# Nanobody replacements against a DUF1858 protein

The target is a DUF1858 domain-containing protein from the Parcubacteria group.

Target sequence: MKITKDTILGELLEQYPKAEEVLREYLGDAPCLTCPGKMYDTIGNGALIHGLPEAEVDAMVADIQKMIEQKKLEK

Starting nanobody, numbered sequentially along its chain: QVQLQESGGGLVQPGGSLRLSCAASGDISSIRILGWYRQSPGKQRELVATITHYDTIAHVYSVKGRFTISRENAKNAWYLQMNSLKPEDTGVYYCHARDRGGRNSWGQGTQVTVSS

Co-folded model of the target and the binder:
Amino acid sequence: MKITKDTILGELLEQYPKAEEVLREYLGDAPCLTCPGKMYDTIGNGALIHGLPEAEVDAMVADIQKMIEQKKLEK
Amino acid sequence: QVQLQESGGGLVQPGGSLRLSCAASGDISSIRILGWYRQSPGKQRELVATITHYDTIAHVYSVKGRFTISRENAKNAWYLQMNSLKPEDTGVYYCHARDRGGRNSWGQGTQVTVSS
């Protein structure tokens, strides 16, 4: 799965539950990460709504991708 | 309780260079994102650059190619190399750390002045 700012939050967490740890490092707010209405939002839009600068949104997406790549190497 | 201490600020002519340093102490084991912010007079504090525990680097567009963030894990330190400085880079520069829960820690700030 290639992760972009357009990746849907619910789909990301279904496939890679550990992505919540990365999201929490950037966003901090656990209720937004578990809200059912947010499961259909993109991770990029969610981050912008929480006030992340665009450069940090890009870094968050990159860190999620690196987390996924590290998990693959452990197998 | 994370304590952050900046050093390396000062006065420099346009086109010059400075290197800022940040040293972290205290409960540093949960730090995940390291960075630098700056605040110009009359403006809000803005992101300058970050480096994460995955080694992902971000820069605000206005400093891309001119500033380089790096870290030295053995010393619990990170650095901002600032080249090709412009008057608009003038401000107070703060080192910043964010932990695994998204909690922020800030240094006291160091003045950078770029002036003819």

All structures and binding effects here are computed predictions, so experiments might show something different.

## CDR2 and CDR3 at the rim

The binder's His59, in CDR2, only grazes target Ala55. What does His59Thr do to the interaction?

Prediction: It tightens the modelled interaction. Thr59 grazes Ala55 just as histidine does, so the contacts do not explain the gain. The replacement is carried forward.

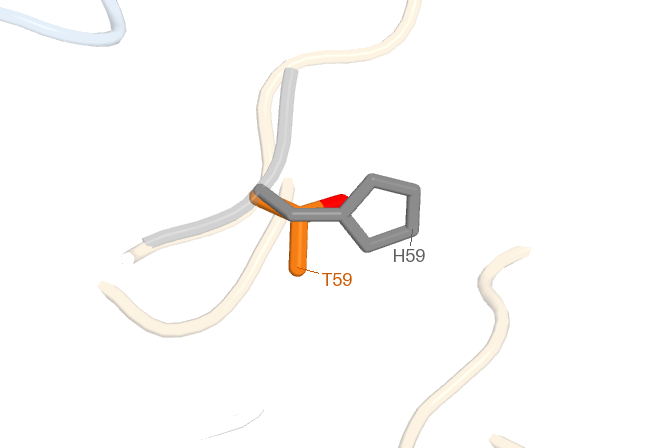
His59Thr, with the old side chain gray and the new one orange; target residues, blue in close-ups, are too distant to be drawn here. The close-ups each come from a single predicted structure, whose polar contacts are dashed; the discussion ignores those that don't recur across predictions.

Binder Ile57 has no lasting target contact, while Gly102 forms a backbone-to-backbone hydrogen bond with target Arg24. What does Ile57Thr + Gly102Leu do to affinity?

Prediction: It lowers predicted affinity, and the best design so far stays. Thr57 remains unengaged, and Leu102 rests on target Leu27 and Gly28 instead of bonding to Arg24. Binder Thr50, Thr52 and Tyr54 gain packing, but Ile33 and His53 lose hold of target Glu25. The added packing may not repay the lost hydrogen bonds.

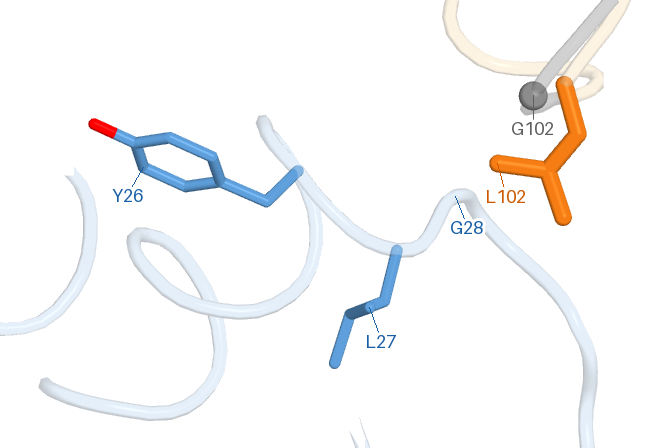
Gly102Leu near target Tyr26, Leu27 and Gly28, with the old binder laid onto the new pose.

## The arginines near target Glu25

Arg100, in the binder's CDR3, brushes target Glu21, Arg24 and Glu25. Is Arg100Pro a downgrade, an upgrade or a lateral move from the best design so far?

Prediction: A large downgrade in computed binding. No reliable bound arrangement emerges. Arginine's positive charge may suit the nearby glutamates even without close contact, and proline may also distort the loop.

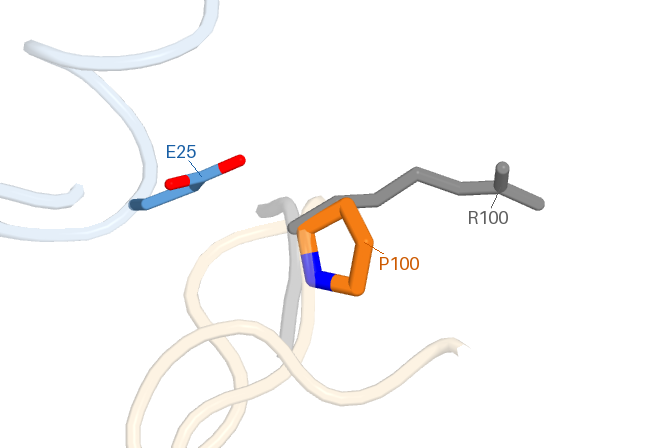
Arg100Pro laid onto the earlier pose, beside target Glu25.

Binder Arg32, in CDR1, lies against target Glu25 and forms a salt bridge with it. Does Arg32Pro help, hurt or make no difference?

Prediction: It badly hurts predicted binding. The variant cannot be placed on the target with confidence. Proline cannot form the salt bridge and restricts the backbone, and either effect could be responsible.

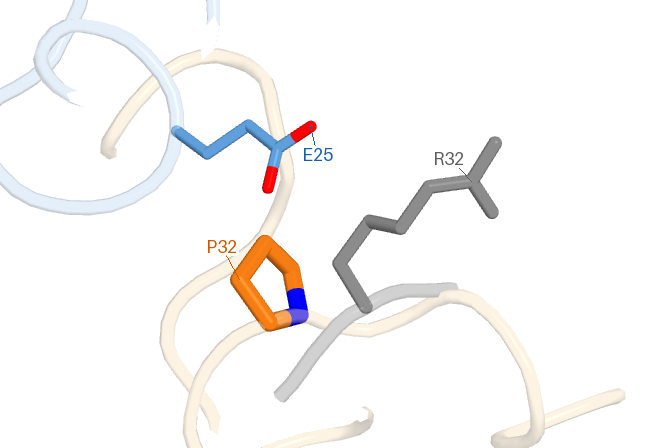
Arg32Pro beside target Glu25.

## CDR2 and the helix around target Asp63

Binder Thr52 sits against target Asp63 and hydrogen-bonds to it, while Arg100 skims target Glu21, Arg24 and Glu25. Does Thr52Ile + Arg100Gln make the binder stickier?

Prediction: No, it is expected to be far less sticky. Its position on the target is uncertain. Isoleucine lacks the hydroxyl that suits aspartate, and glutamine lacks arginine's charge, so both may contribute.

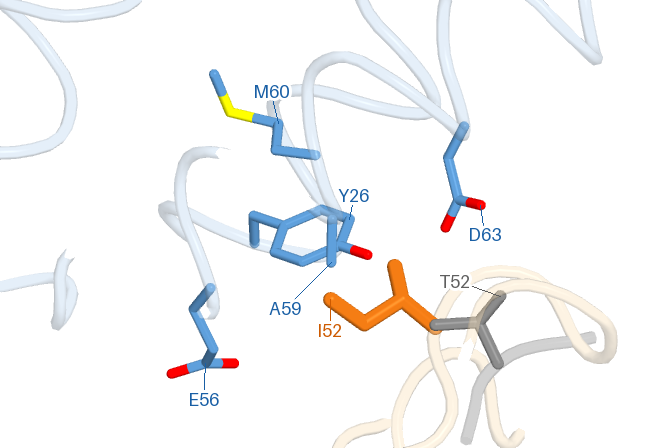
Thr52Ile laid onto the earlier pose, among target Tyr26, Glu56, Ala59, Met60 and Asp63.

Binder Thr52 and His53 touch and hydrogen-bond to target Asp63 and Glu25, respectively. What does Thr52Leu + His53Gln do to the interaction?

Prediction: It greatly loosens the modelled interaction. There is no dependable complex to inspect. Leucine's side chain cannot hydrogen-bond, and glutamine may not reproduce histidine's geometry, but the two effects cannot be separated.

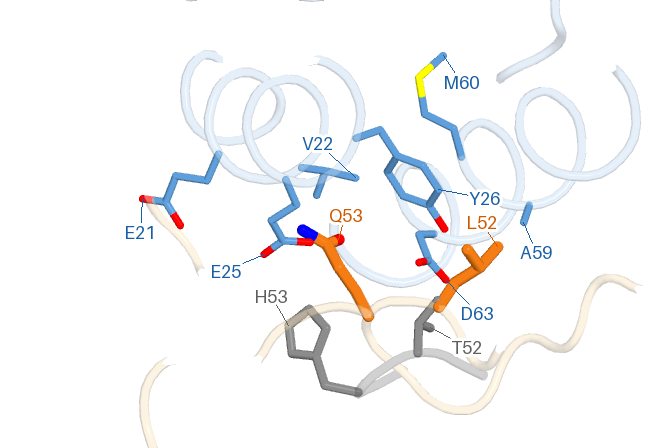
Thr52Leu + His53Gln laid onto the earlier pose, with target residues including Glu25, Tyr26 and Asp63.

Binder Tyr54 lies across target Asp63, Lys66, Met67 and Gln70, with a backbone hydrogen bond to Lys66. Binder Ala58 rests on target Ala55. How does Tyr54Lys + Ala58Phe affect affinity?

Prediction: It sharply lowers computed affinity. The binding geometry is unresolved. Lysine gives up a broad ring and brings positive charge near target Lys66, while phenylalanine may be too bulky for alanine's place.

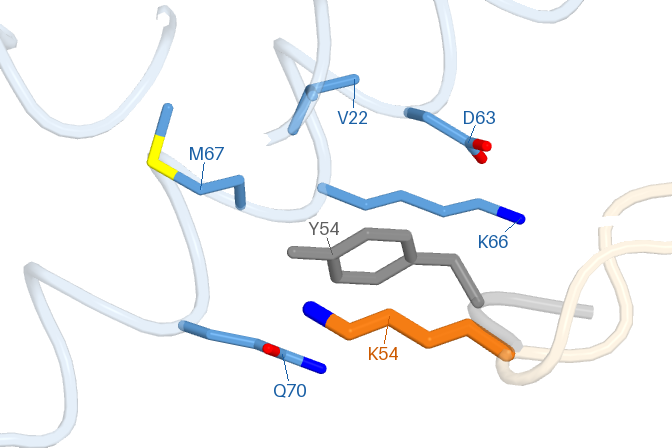
Tyr54Lys laid onto the earlier pose, near target Val22, Asp63, Lys66, Met67 and Gln70.

Binder Thr52 and Thr56 both hydrogen-bond to target Asp63, and Thr56 also bonds to target Lys66 and touches Ala59. Is Thr52Lys + Thr56Gln a step down, up or sideways?

Prediction: A long step down in predicted binding. No convincing fit is found. Although lysine complements aspartate in charge, these longer side chains may overshoot partners that the short threonines reach neatly.

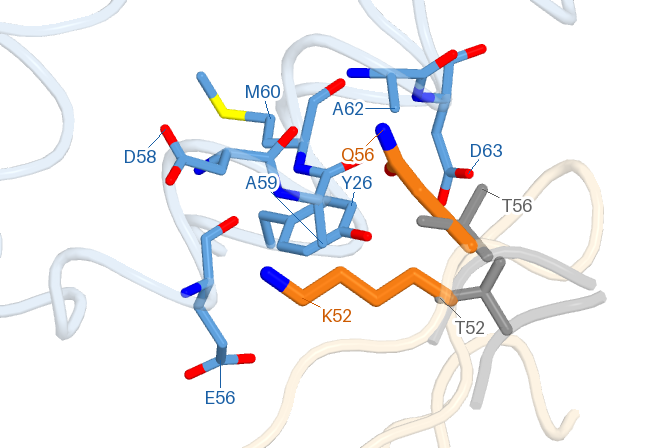
Thr52Lys + Thr56Gln laid onto the earlier pose, with target residues including Tyr26, Glu56, Ala59 and Asp63.

## The loops facing target Arg24 to Asp29

In the binder's CDR3, Gly101 lightly touches target Arg24 and Gly28, and Asn104 has no steady partner on the target. How does Gly101Leu + Asn104His rate: helpful, harmful or neutral?

Prediction: It helps modelled binding. Leu101 brushes target Asp29 as well as Arg24 and Gly28, while His104 stays unengaged. Such faint contacts do not explain the gain, and neither replacement can take sole credit. Both join Thr59 in the best design so far.

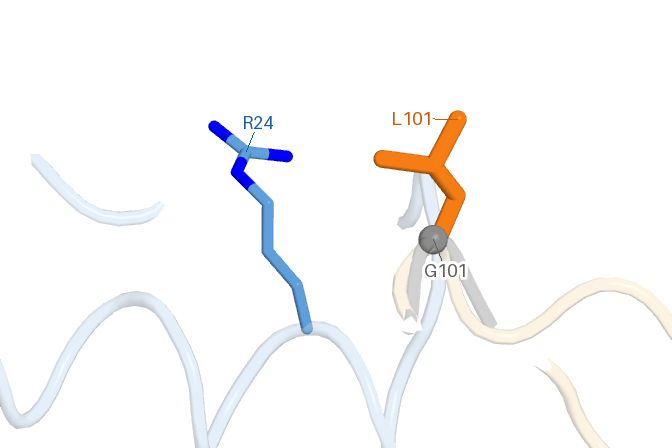
Gly101Leu beside target Arg24.

Binder His53, in CDR2, leans on target Glu25 and hydrogen-bonds to it. Does His53Val make the binder stickier?

Prediction: No, it is computed to be much less sticky. Its new contacts cannot be assigned reliably. Valine offers the glutamate no side-chain hydrogen bond, which suggests that a well-placed donor matters here.

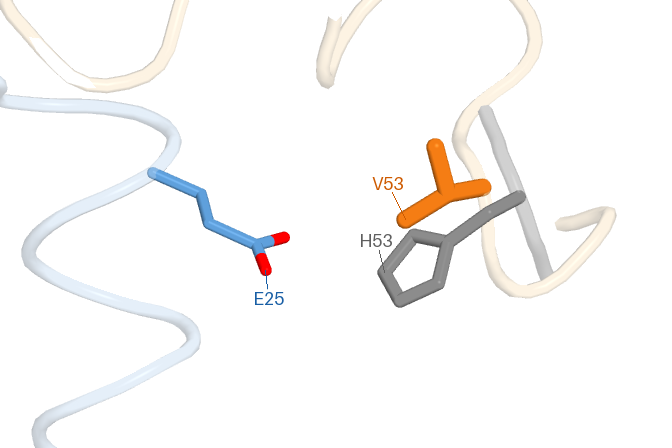
His53Val beside target Glu25.

## Around target Ala55 and Glu56

Binder Arg98, in CDR3, forms a salt bridge with target Glu56. What does Arg98Pro do to the interaction?

Prediction: It loosens the predicted interaction severely. The variant has no well-defined placement. Losing the charge pair is a likely cause, and proline may also reshape the start of the loop.

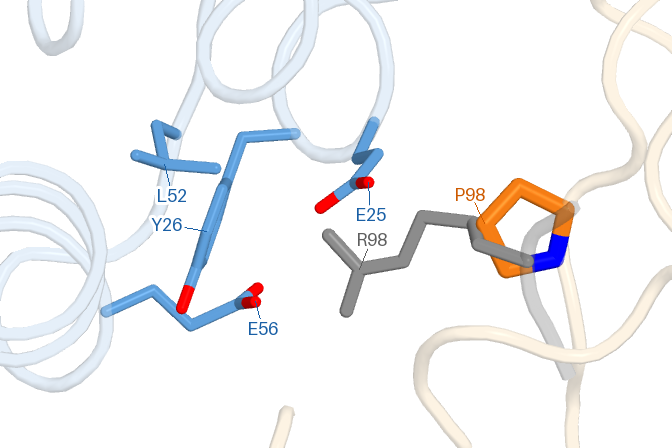
Arg98Pro laid onto the earlier pose, near target Glu25, Tyr26, Leu52 and Glu56.

In the best design so far, Ala58 nestles against target Ala55 and Glu56. What happens to affinity with Ala58Asn?

Prediction: Expected affinity falls steeply. No trustworthy bound structure results. A methyl group probably fits closely against this target helix, leaving little room for a larger, polar amide.

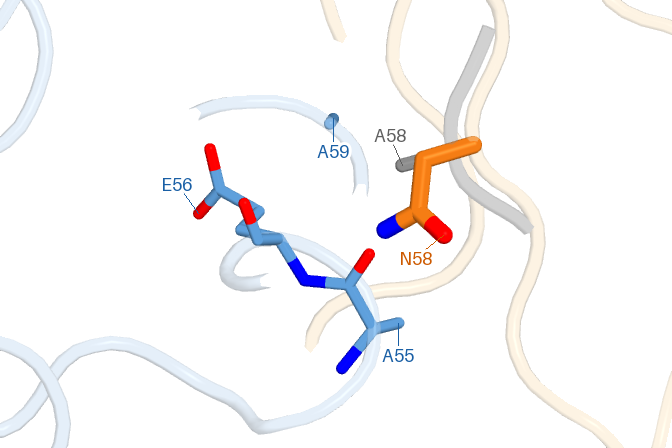
Ala58Asn laid onto the earlier pose, near target Ala55, Glu56 and Ala59.

Binder Ala58 meets target Ala55 and Glu56, while Arg100 grazes target Glu21, Arg24 and Glu25. Should Ala58Lys + Arg100Lys count as a downgrade, an upgrade or neither?

Prediction: A large downgrade in modelled binding. How the variant would sit is unclear. Position 100 keeps its charge, so crowding at 58 is plausible, though arginine's particular shape could matter too.

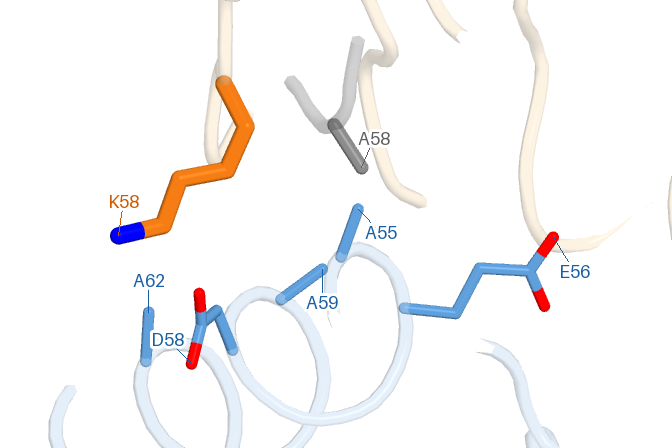
Ala58Lys among target Ala55, Glu56, Asp58, Ala59 and Ala62.

## CDR2 across the target helices

Binder His53 hydrogen-bonds to target Glu25, and Tyr54 covers target Asp63, Lys66, Met67 and Gln70. Does His53Lys + Tyr54Ala help, hurt or change nothing?

Prediction: It greatly hurts computed binding. The complex is too uncertain to describe. Alanine cannot cover the same surface as tyrosine, and flexible lysine may be a poor substitute for histidine despite its favorable charge.

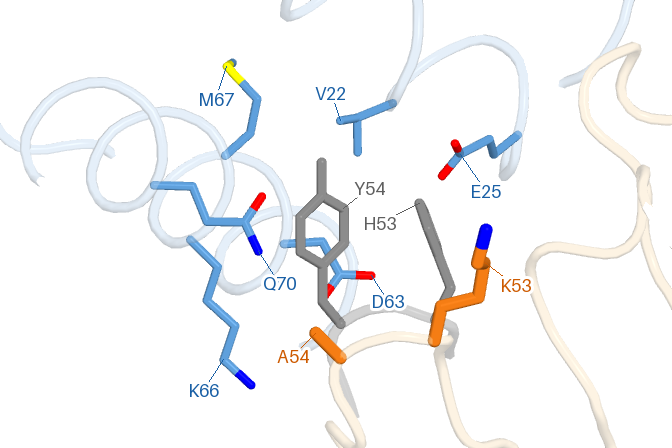
His53Lys + Tyr54Ala laid onto the earlier pose, with target residues including Glu25, Asp63, Lys66 and Met67.

Besides covering that patch, binder Tyr54 makes a backbone hydrogen bond to target Lys66. Does Tyr54Thr alone make the binder stickier?

Prediction: No, it is predicted to be less sticky. Thr54 keeps the backbone bond and adds a hydrogen bond to target Asp63, but the ring's packing is gone. Binder Thr52 also loses Asp63, and His53 loses its bond to target Glu25. The ring probably both covers the helix and helps position its neighbors.

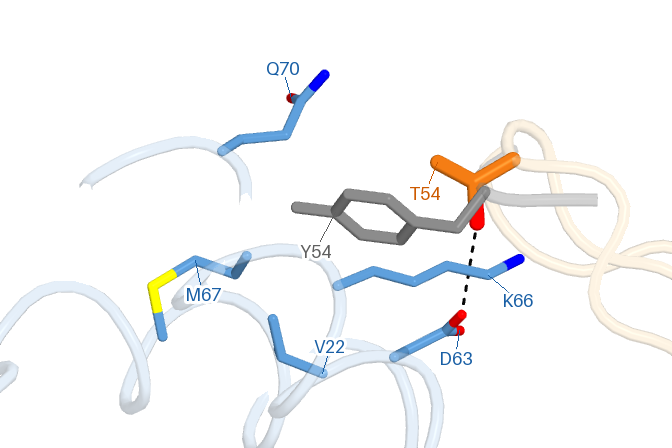
Tyr54Thr near target Val22, Asp63, Lys66, Met67 and Gln70.

Binder Thr56 touches target Ala59 and hydrogen-bonds to Asp63 and Lys66, while binder Leu101 skims target Arg24, Gly28 and Asp29. What does Thr56Ile + Leu101Lys do to the interaction?

Prediction: It leaves the modelled interaction far looser. No clear binding mode appears. Isoleucine keeps threonine's branching but lacks its hydroxyl, a likely cost beside two charged partners. Lys101 may share the blame.

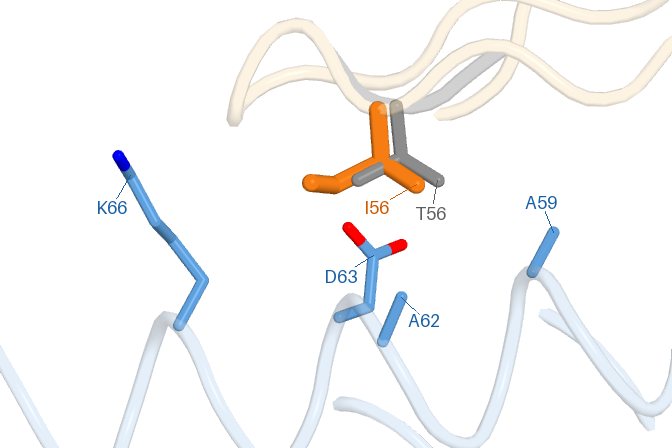
Thr56Ile near target Ala59, Ala62, Asp63 and Lys66.

## Contacts near target Glu25 and Glu56

Binder Ala58 rests on target Ala55 and Glu56, and Arg100 just reaches target Glu21, Arg24 and Glu25. What does Ala58Val + Arg100Ser do to affinity?

Prediction: It lowers predicted affinity greatly. Val58 lies against target Ala55 and Ala59, and Ser100 grazes target Arg24 and Glu25. Binder Tyr37 gains a hydrogen bond to target Glu56 and Tyr54 meets target Val22, but binder Leu47 leaves target Pro53. Valine's bulk may shift the binder, and the lost charge at 100 may add to the cost.

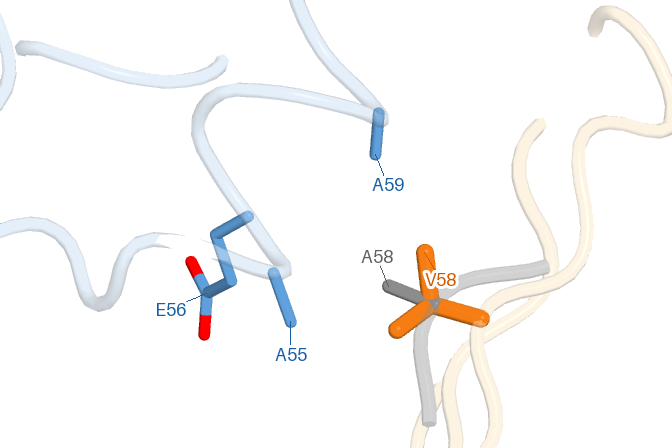
Ala58Val near target Ala55, Glu56 and Ala59.

The ring of binder His53 touches and hydrogen-bonds to target Glu25. Is His53Tyr a downgrade, an upgrade or a lateral move?

Prediction: A downgrade in expected binding. Tyr53 makes no lasting target contact. Tyrosine can donate a hydrogen bond, but its greater length probably puts the donor in the wrong place for Glu25.

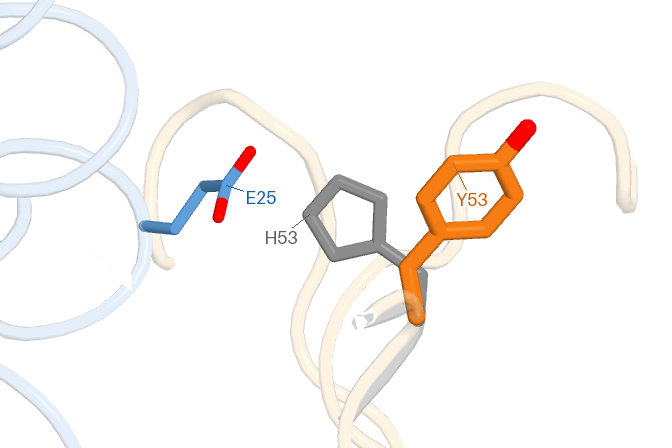
His53Tyr beside target Glu25.

Binder Thr50 only brushes target Glu56, the salt-bridge partner of binder Arg98. How does Thr50His + Arg98Tyr rate: helpful, harmful or neutral?

Prediction: It is very harmful to computed binding. The variant finds no dependable position. Tyrosine, like proline at 98, removes the positive charge facing Glu56, and the larger His50 may crowd the same site.

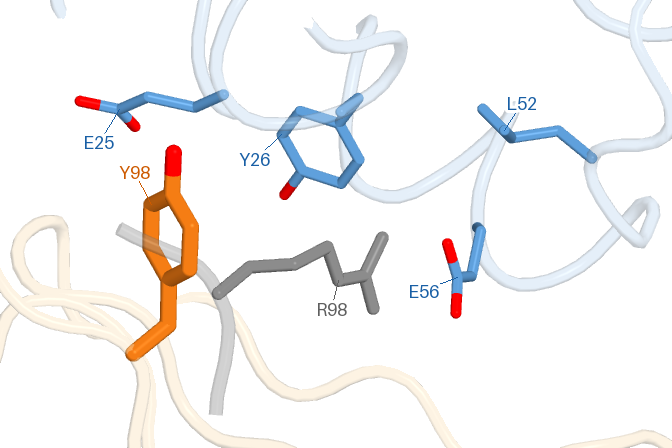
Arg98Tyr near target Glu25, Tyr26, Leu52 and Glu56.

## The whole interface

The best design overall carries His59Thr + Gly101Leu + Asn104His. It is predicted to bind far better than the starting nanobody, with moderate confidence in the modelled interface.

Final sequence: QVQLQESGGGLVQPGGSLRLSCAASGDISSIRILGWYRQSPGKQRELVATITHYDTIATVYSVKGRFTISRENAKNAWYLQMNSLKPEDTGVYYCHARDRLGRHSWGQGTQVTVSS

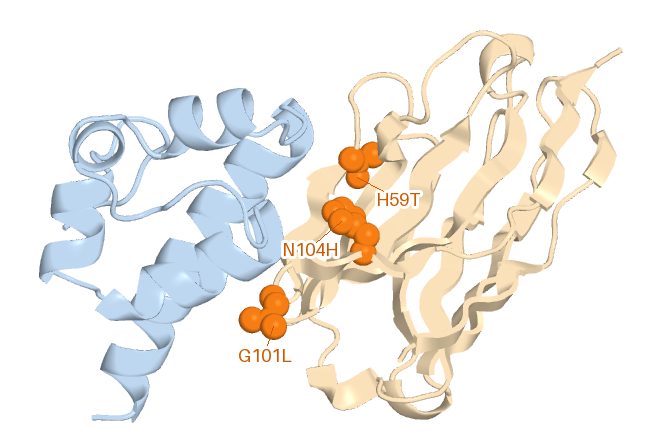
The final complex, with the target pale blue, the binder pale orange and the side chains that differ from the start as orange spheres.

The predictions favor a binder that meets the target's acidic residues with positive charges and well-placed hydrogen-bond donors. Binder Arg32 and His53 engage target Glu25, Arg98 pairs with target Glu56, and the short, hydroxyl-bearing Thr52 and Thr56 share target Asp63, although those threonines are replaced only alongside other residues. Binder Arg100 also seems worth keeping despite its light contacts.

For packing, the predictions favor an aromatic ring at binder position 54 and a small alanine at 58. The best design also retains Ile33 against target Glu25 and Tyr26, framework Leu47 against target Pro53 and Glu56, and the backbone bond from Gly102 to target Arg24.

The predicted gains come from the lightly engaged rim, with this core preserved. The changes to avoid are proline at binder positions 32, 98 or 100, extra bulk at 58, loss of the ring at 54, and replacements that remove or displace the core's hydrogen-bond donors.